# Mutating an 86-residue minibinder against a TIGR02391 family protein

The target was a TIGR02391 family protein from an Acidobacteriota bacterium.

Target sequence: MIQINQKEQEKAYVHEQFTRNFKELQLLGQGLMKDHETGKLNAKKLEKSAKSINRCARTLKPILALGDLGEEQNFDKEIGTSVEFDSSIRKLGTLIWDFAHNPALKNSKVFDTKHAARAQSDLLTIIELSKLLGDRAKTYPGSSVTTQK

Starting binder: MKKIEKKLDELIEHIRKFAELVADSEDVEQLEKIEEAFEKALERYEKAKKIKDPEEKKEAYKDVWYAFLGVNLQLAELLMNDKRFQ

Folding the sequences together gives this model.
């Protein structure tokens, strides 16, 4: 008979959810930037990556208790031009890197409120920007100029 | 203000529950620092509740929120590095 402890099962579940999604978010960010920089990113890959990033970030949000305090984080921005897509993709990759390497989430980091505020802002922005990119991805012309018709 | 206090109380409860998950951590020194930071954040919260000026109170609550958030992030880091899941 396997000895079951409900508290230990909850601990293992939270550990698994946090570790898996934190690692996957980093890998997705790295892959997005690599595909973008090497000319391999297309609309289909962008859509898939953005939706996966959004899902990972939304899973991490309640675990880390990263929520708003009533401040608006609306992106009313449209993404329609190649330049706007490129800057948004780079921003998303940078935000993921900055979030994952935030000193508040690293060993030896102490209780700095500015680092905690940055982690919250970064994750909330990741959520909103990945949703926007995922919603607009079908119009992405790609990393190479393939849409001159 | 009362919505912010509700969110702060929910964060405090989240921290207490999360702390139970790592209460037996081998890193006793870090756990003690986390507990000290949590107690300091609780003191700041009680102090902020007494502020009369609404804008000053709002800013104090933001500071308290991020102090508690820092505590929770360190608990999460402690859980992530728990070798008993290796």
């Amino acid at each position: 008979m396997i000895q079951i402890n409900q508290k230990e099962q909850e601990k293992a579940y939270v550990h698994e959810q946090f570790t898996r999604n934190f690692k996957e978010l980093q890998l997705l960010g790295q892959g997005l930037m690599k595909d973008h920089e090497t000319g391999k990113l297309n609309a289909k890959k962008l859509e898939k990556s953005a939706k996966s990033i959004n899902r990972c970030a939304r899973t991490l949000k309640p675990i880390l208790a990263l929520g708003d305090l009533g401040e608006e984080q609306n992106f009313d921005k449209e993404i329609g031009t190649s330049v706007e897509f490129d800057s948004s993709i780079r921003k998303l990759g940078t935000l993921i890197w900055d979030f994952a390497h935030n000193p508040a989430l690293k060993n030896s980091k102490v209780f700095d409120t500015k680092h905690a505020a940055r982690a919250q802002s970064d994750l909330l922005t990741i959520i909103e920007l990945s949703k926007l990119l995922g919603d607009r991805a079908k119009t992405y012309p790609g990393s190479s100029v393939t849409t001159q018709k | 203000m009362k919505k912010i206090e509700k969110k702060l109380d929910e964060l405090i409860e989240h921290i207490r529950k999360f702390a139970e998950l790592v209460a037996d951590s081998e890193d006793v020194e870090q756990l003690e620092k986390i507990e000290e930071a949590f107690e300091k954040a609780l003191e700041r919260y009680e102090k902020a509740k007494k502020i009369k000026d609404p804008e000053e109170k709002k800013e104090a609550y933001k500071d308290v929120w991020y102090a508690f958030l820092g505590v929770n992030l360190q608990l999460a880091e402690l859980l992530m590095n728990d070798k008993r899941f290796q």

None of these binders was made or assayed; all structures and binding effects are computed predictions.

## The third helix and its flanks

Round 1 tried Leu69→Val + Gln74→Leu in the binder's third helix. Leu69 lay against target Ala65, Leu66, Ala116 and Gln120, while Gln74 hydrogen-bonded to the backbone of target Ala104 and touched Phe111. The predicted call was worse, so the starting design remained the parent. Val69 reached only target Ala116, and Leu74 touched Ser108 and Phe111 without the hydrogen bond. Either loss could have been responsible.

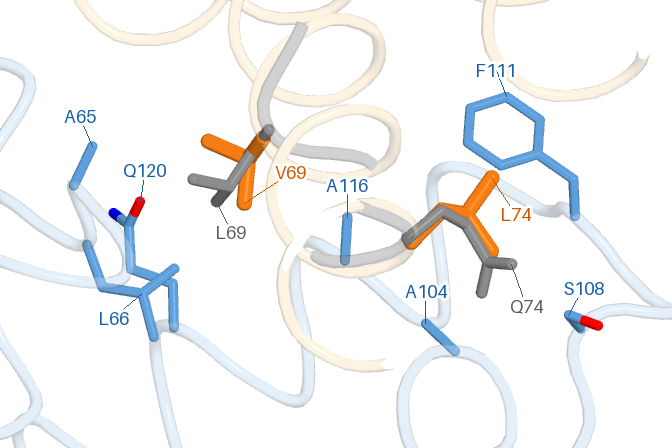
Leu69→Val + Gln74→Leu near target Ala65, Ala104, Phe111 and Ala116, with old side chains gray, new ones orange and target residues blue. Each close-up shows one of several predicted models, with close polar atoms joined by dashes; the description keeps to bonds found in a majority of the models.

Round 2 combined Leu21→Phe + Arg84→Glu. Leu21, in the first helix, touched target Lys11 and Val14, and Arg84, in the tail, put a positive charge beside that lysine. Owing to the pair, the modelled complex strengthened, and this became the parent. Phe21 added target Glu10, while Glu84 formed a salt bridge with Lys11 despite sitting near target Glu8. Binder Asp24 lost its own bridge to that lysine. The larger ring, the charge reversal or both may have helped.

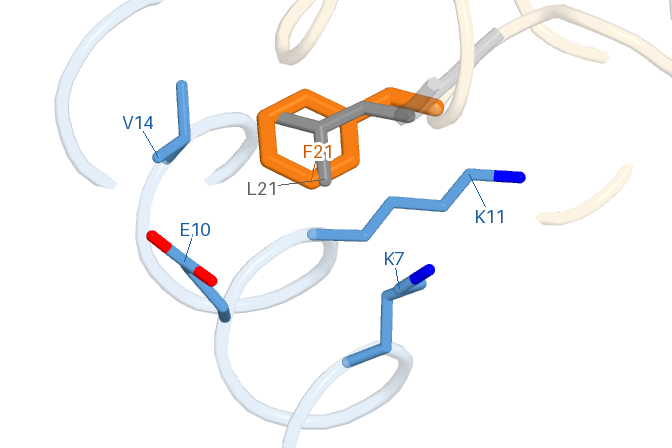
Leu21→Phe beside target Glu10, Lys11 and Val14.

Round 3 made Leu69→Lys, replacing the leucine among target Ala65, Leu66, Ala116 and Gln120. With lysine, predicted binding came out about equal to the parent's, and leucine stayed. Lys69 still touched target Leu66 and hydrogen-bonded to Gln120 and the backbone of Ala65 and Gly67. Those bonds probably offset the lost packing.

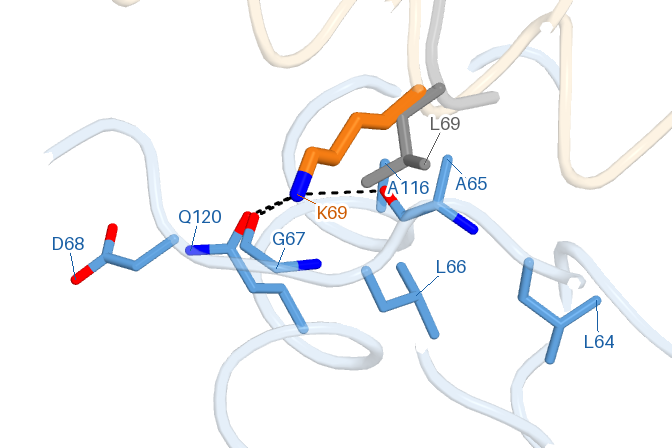
Leu69→Lys among target Ala65, Leu66, Gly67 and Gln120.

Round 4 tried Tyr66→Lys + Phe85→Met. Tyr66, in the third helix, covered target Thr113 and Ala117 and hydrogen-bonded to Gln120; the tail's Phe85 rested on target Lys11, Ala12 and His15. Set against the parent, the mutant was predicted to be far worse and was dropped. Lys66 lost the hydrogen bond and Met85 found no lasting contact, suggesting that at least one ring mattered.

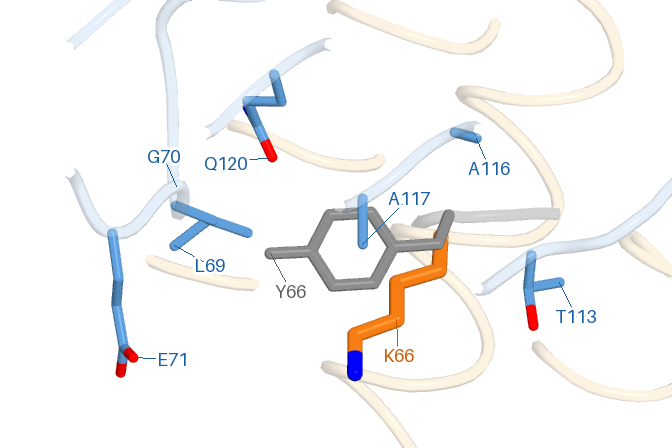
Tyr66→Lys near target Thr113, Ala117 and Gln120.

Round 5 made Glu77→Leu, where the third-helix glutamate touched target Leu105. This was expected to strengthen the complex, and it was carried forward. Leu77 lay along target Leu105, Lys106 and Asn107, where a nonpolar side chain was presumably cheaper to bury than a charge. Binder Glu29 also gained a salt bridge to target Lys109.

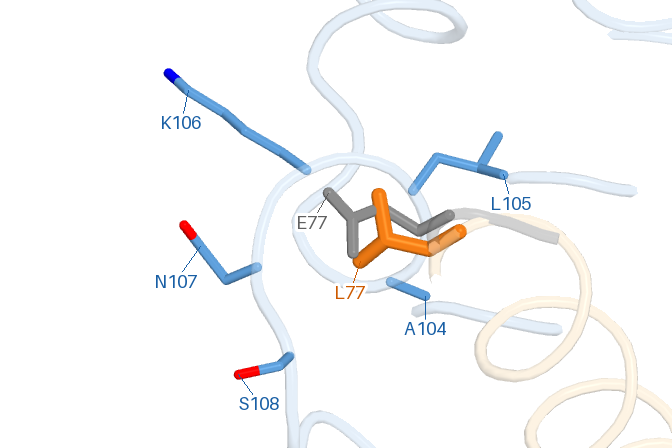
Glu77→Leu beside target Leu105, Lys106 and Asn107.

## Around the target's Ala116 helix

Round 6 tried Tyr66→Phe, removing the hydroxyl from a residue that covered target Thr113, Ala116, Ala117 and Gln120 and hydrogen-bonded to the glutamine. The computed call was no real difference, so tyrosine stayed. Phe66 kept all the packing without the bond, which suggested that the ring did most of the work.

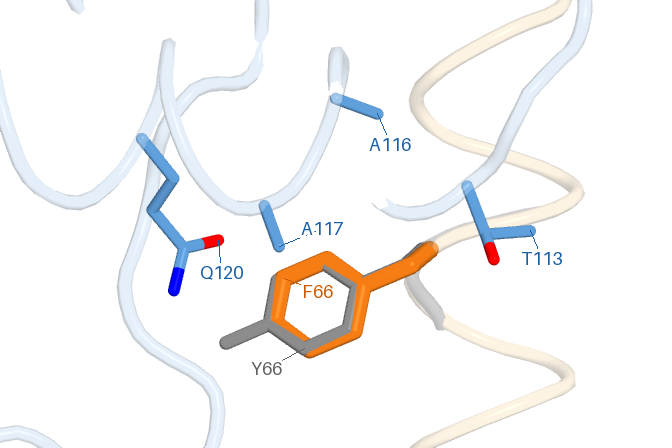
Tyr66→Phe against target Thr113, Ala116, Ala117 and Gln120.

Round 7 paired Leu73→His + Met80→Tyr in the third helix. Leu73 nestled among target Leu64, Ala104, Leu105 and Ala116, and Met80 met target Phe18, Thr19 and Phe22. Owing to these mutations, the predicted complex weakened sharply, and both were discarded. His73 lost target Ala104, and Tyr80 lost Phe22. A polar ring in a greasy pocket was a plausible cause, though the tyrosine's bulk may have contributed.

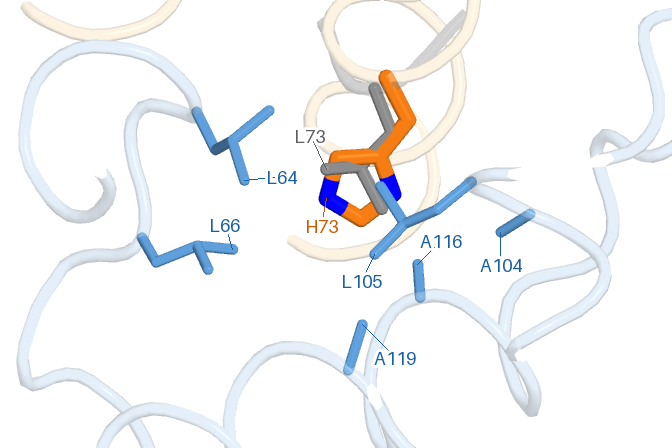
Leu73→His among target Leu64, Ala104, Leu105 and Ala116.

Round 8 made Lys62→Val at a third-helix position that only grazed target Leu69. With valine, computed binding roughly matched the parent, which was retained. Val62 made equally little contact, so the position probably lay too far out to matter.

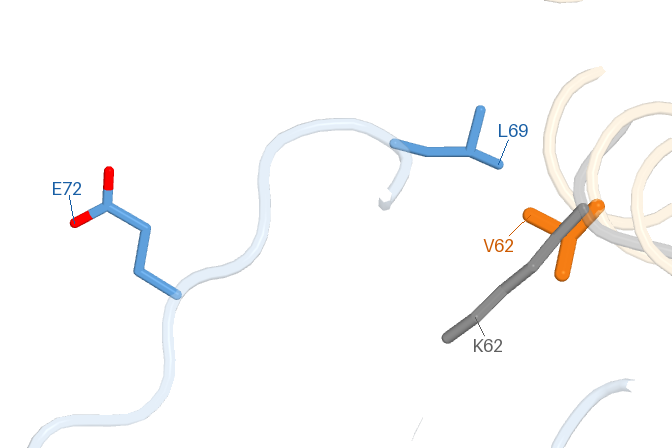
Lys62→Val near target Leu69 and Glu72.

Round 9 tried Ala67→His + Leu69→Asp. Ala67 hardly reached target Thr113, whereas Leu69 filled the space by target Ala65, Leu66, Ala116 and Gln120. Relative to the parent, the prediction was far worse, and neither was kept. His67 settled against target Thr113, but Asp69 largely withdrew from the leucine's partners. A short carboxylate probably could neither pack like leucine nor donate hydrogen bonds like lysine, although its effect was not isolated.

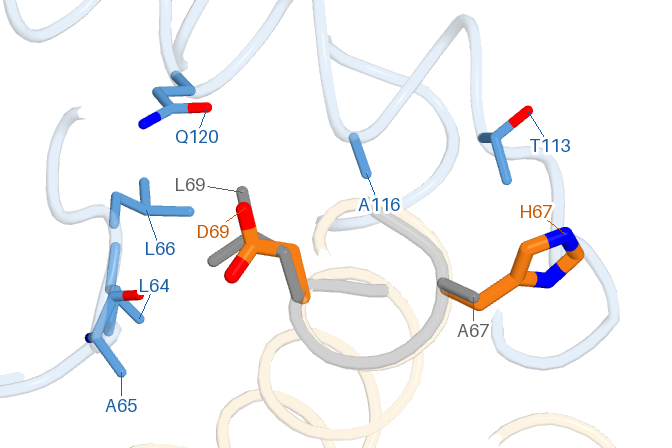
Ala67→His + Leu69→Asp near target Ala65, Leu66, Thr113 and Gln120.

## Target Phe111 and the neighboring nonpolar patches

Round 10 made Ala37→Leu in the second helix, where alanine touched target Phe111. The mutation was expected to weaken the complex and was set aside. Leu37 gained no new partner, while binder Glu29 and Gln30 lost their bonds to target Lys109. The extra bulk may have shifted the helix against that loop.

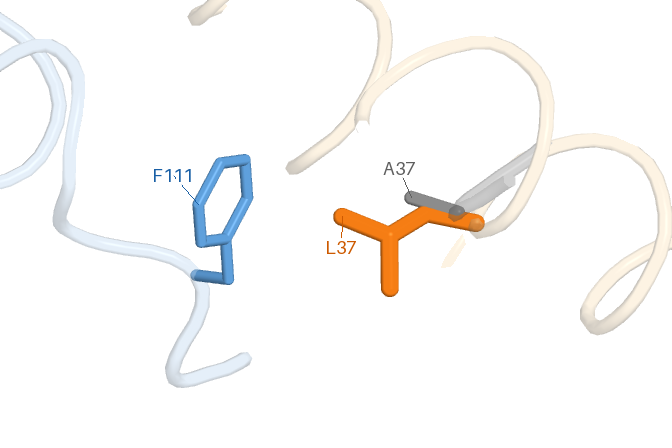
Ala37→Leu beside target Phe111.

Round 11 tried Tyr66→Thr, replacing the ring that spanned target Thr113, Ala116, Ala117 and Gln120. The predicted call was far worse, and the parent stood. Thr66 reached only target Thr113. Since phenylalanine had been tolerated, lost surface coverage was a likelier cause than the missing hydrogen bond.

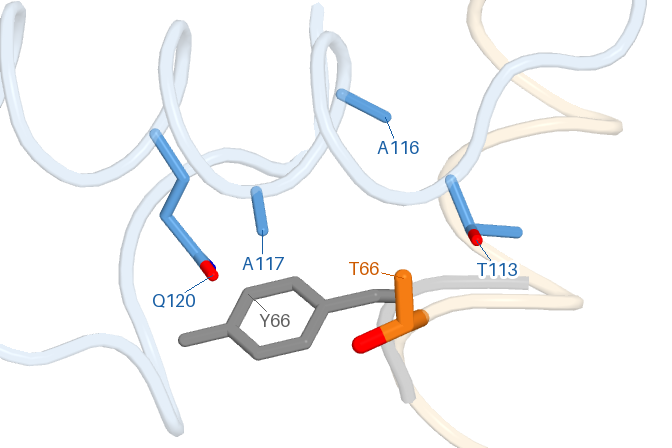
Tyr66→Thr with target Thr113, Ala116, Ala117 and Gln120.

Round 12 combined Lys7→Met + Met80→Trp. Lys7, in the first helix, hydrogen-bonded to the backbone of target Asp68 and touched target Leu69; Met80 lay on target Phe18, Thr19 and Phe22. The pair weakened the modelled complex and was rejected. Met7 touched both of the lysine's partners without the bond, and Trp80 lost target Thr19. Either change could have carried the cost.

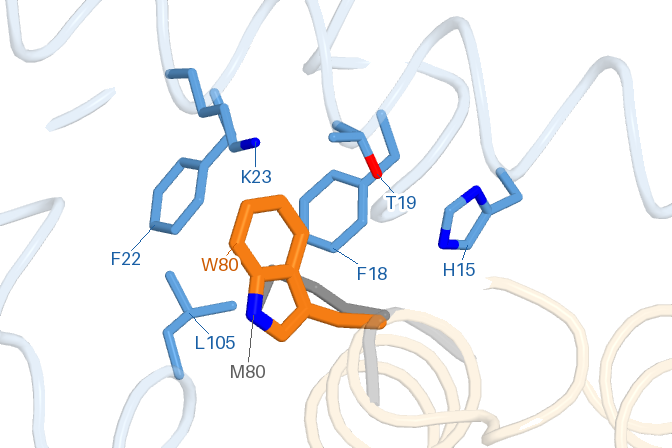
Met80→Trp near target Phe18, Thr19 and Phe22.

Round 13 made Leu73→Val in the pocket lined by target Leu64, Ala104, Leu105 and Ala116. With valine, predicted binding came out far weaker than the parent's, so leucine remained. Val73 only skimmed the pocket, and binder His14 lost its hydrogen bond to target Ile63. Being hydrophobic was apparently insufficient without leucine's reach and shape.

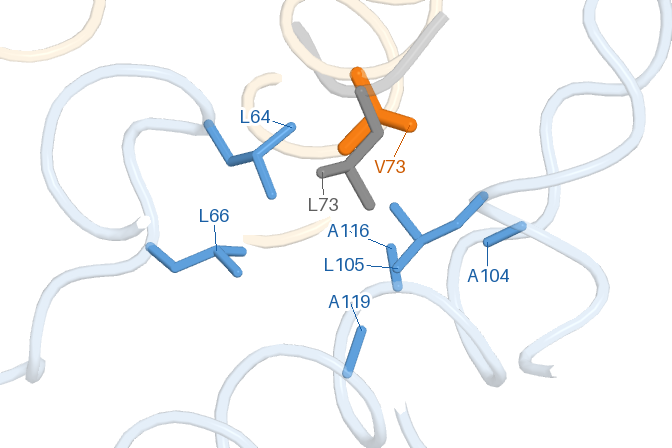
Leu73→Val among target Leu64, Ala104, Leu105 and Ala116.

## Target loop backbones and the Lys11 helix

Round 14 tried Leu69→Gln + Leu79→Met. Leu69 contacted target Ala65, Leu66, Ala116 and Gln120, and Leu79, further along the helix, met target Lys11, Val14 and His15. Compared with the parent, the mutant was computed to be worse and was dropped. Gln69 bonded to the backbone of target Ala65 but gave up Ala116 and Gln120, while Met79 traded target Lys11 for Phe18. Glutamine may have compensated less fully than lysine had, but the methionine confounded that comparison.

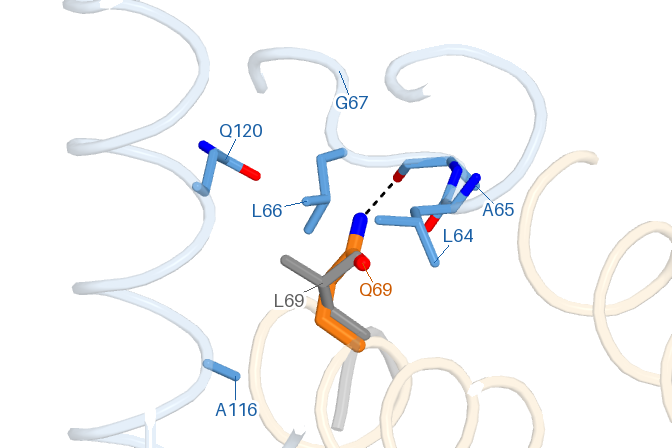
Leu69→Gln among target Ala65, Leu66, Ala116 and Gln120.

Round 15 made Asn72→Leu, replacing a third-helix amide hydrogen-bonded to the backbone of target Leu64. This was expected to leave binding essentially unchanged and was not adopted. Leu72 leaned on target Leu64 and Ala65, seemingly a fair exchange for the bond.

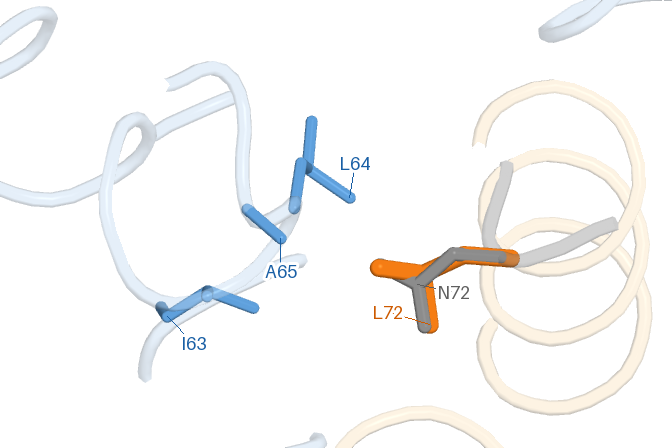
Asn72→Leu beside target Ile63, Leu64 and Ala65.

Round 16 paired Gln74→Glu + Asp82→Pro. In this parent, Gln74 hydrogen-bonded to the backbone of target Ala104, Asn107, Lys109 and Val110, and the tail's Asp82 formed a salt bridge with target Lys11. The modelled call was far worse, and neither was kept. Of those bonds, only the one to target Val110 survived. Glutamate cannot donate to backbone carbonyls and proline has no charge, so both plausibly hurt.

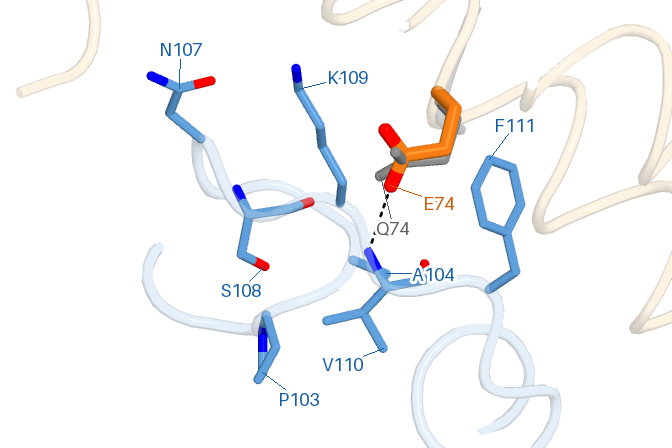
Gln74→Glu with target Ala104, Asn107, Lys109, Val110 and Phe111.

Round 17 tried Tyr66→Asn + Glu84→Arg, replacing the ring over the target's Ala116 helix and an acid paired with target Lys11. Owing to the two mutations, the predicted complex weakened greatly, and the parent stayed. Asn66 held only target Thr113 and Ala117. Arg84 again put like charges together at target Lys11, though binder Asp24 regained its bridge there. Ring loss alone might have sufficed, judging from round 11.

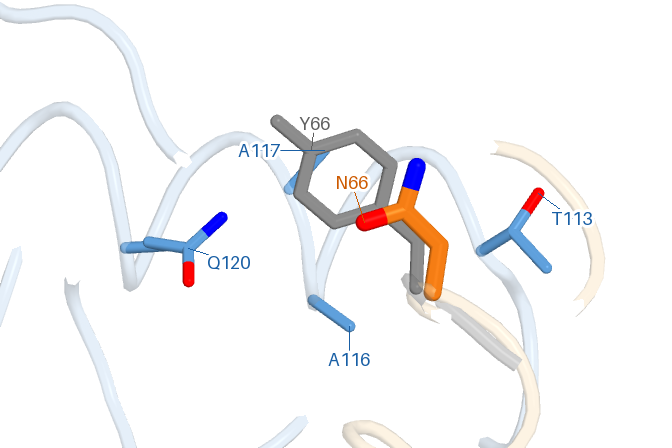
Tyr66→Asn near target Thr113, Ala116, Ala117 and Gln120.

Round 18 made Met80→Lys, where methionine touched target Phe18, Thr19 and Phe22. With lysine, computed binding came out about level with the parent, and methionine was retained. Lys80 lost target Phe22 but kept Phe18 and Thr19, its flexible hydrocarbon stem probably standing in for methionine.

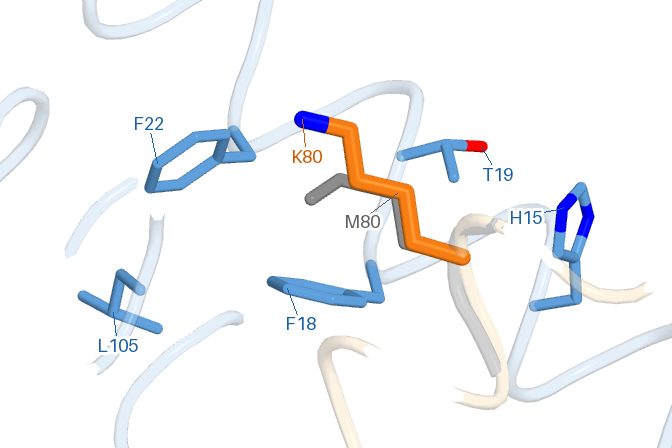
Met80→Lys beside target Phe18, Thr19 and Phe22.

## The whole interface

The best design came from round 5 and carried Leu21→Phe + Glu77→Leu + Arg84→Glu. It was predicted to bind far better than the start, with a confidently modelled interface.

Final binder: MKKIEKKLDELIEHIRKFAEFVADSEDVEQLEKIEEAFEKALERYEKAKKIKDPEEKKEAYKDVWYAFLGVNLQLALLLMNDKEFQ

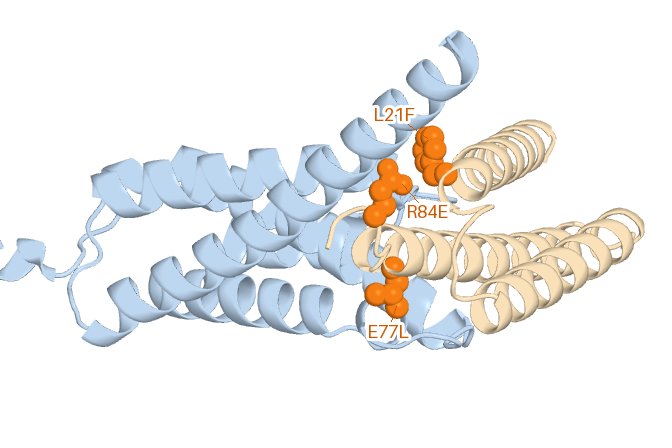
The final complex, with the target pale blue, the binder pale orange and side chains that differ from the start as orange spheres.

The predictions favored a binder whose third helix carried an aromatic ring at 66, leucine filling the pocket at 73, and leucine over glutamate at 77. Position 69 accepted leucine or lysine, 72 asparagine or leucine, and 80 a flexible methionine or lysine. Evidence from paired mutations was less certain, but favored glutamine at 74 to bond with the target's backbone, phenylalanine at 21 and 85, and acids at 82 and 84 facing target Lys11.

The clearest things to avoid, by these predictions, were shorter side chains such as threonine at binder position 66 or valine at 73, and added bulk at 37. Valine, aspartate or glutamine at 69, histidine at 73 and large aromatics at 80 also appeared only in designs predicted to bind more weakly, though always alongside another mutation.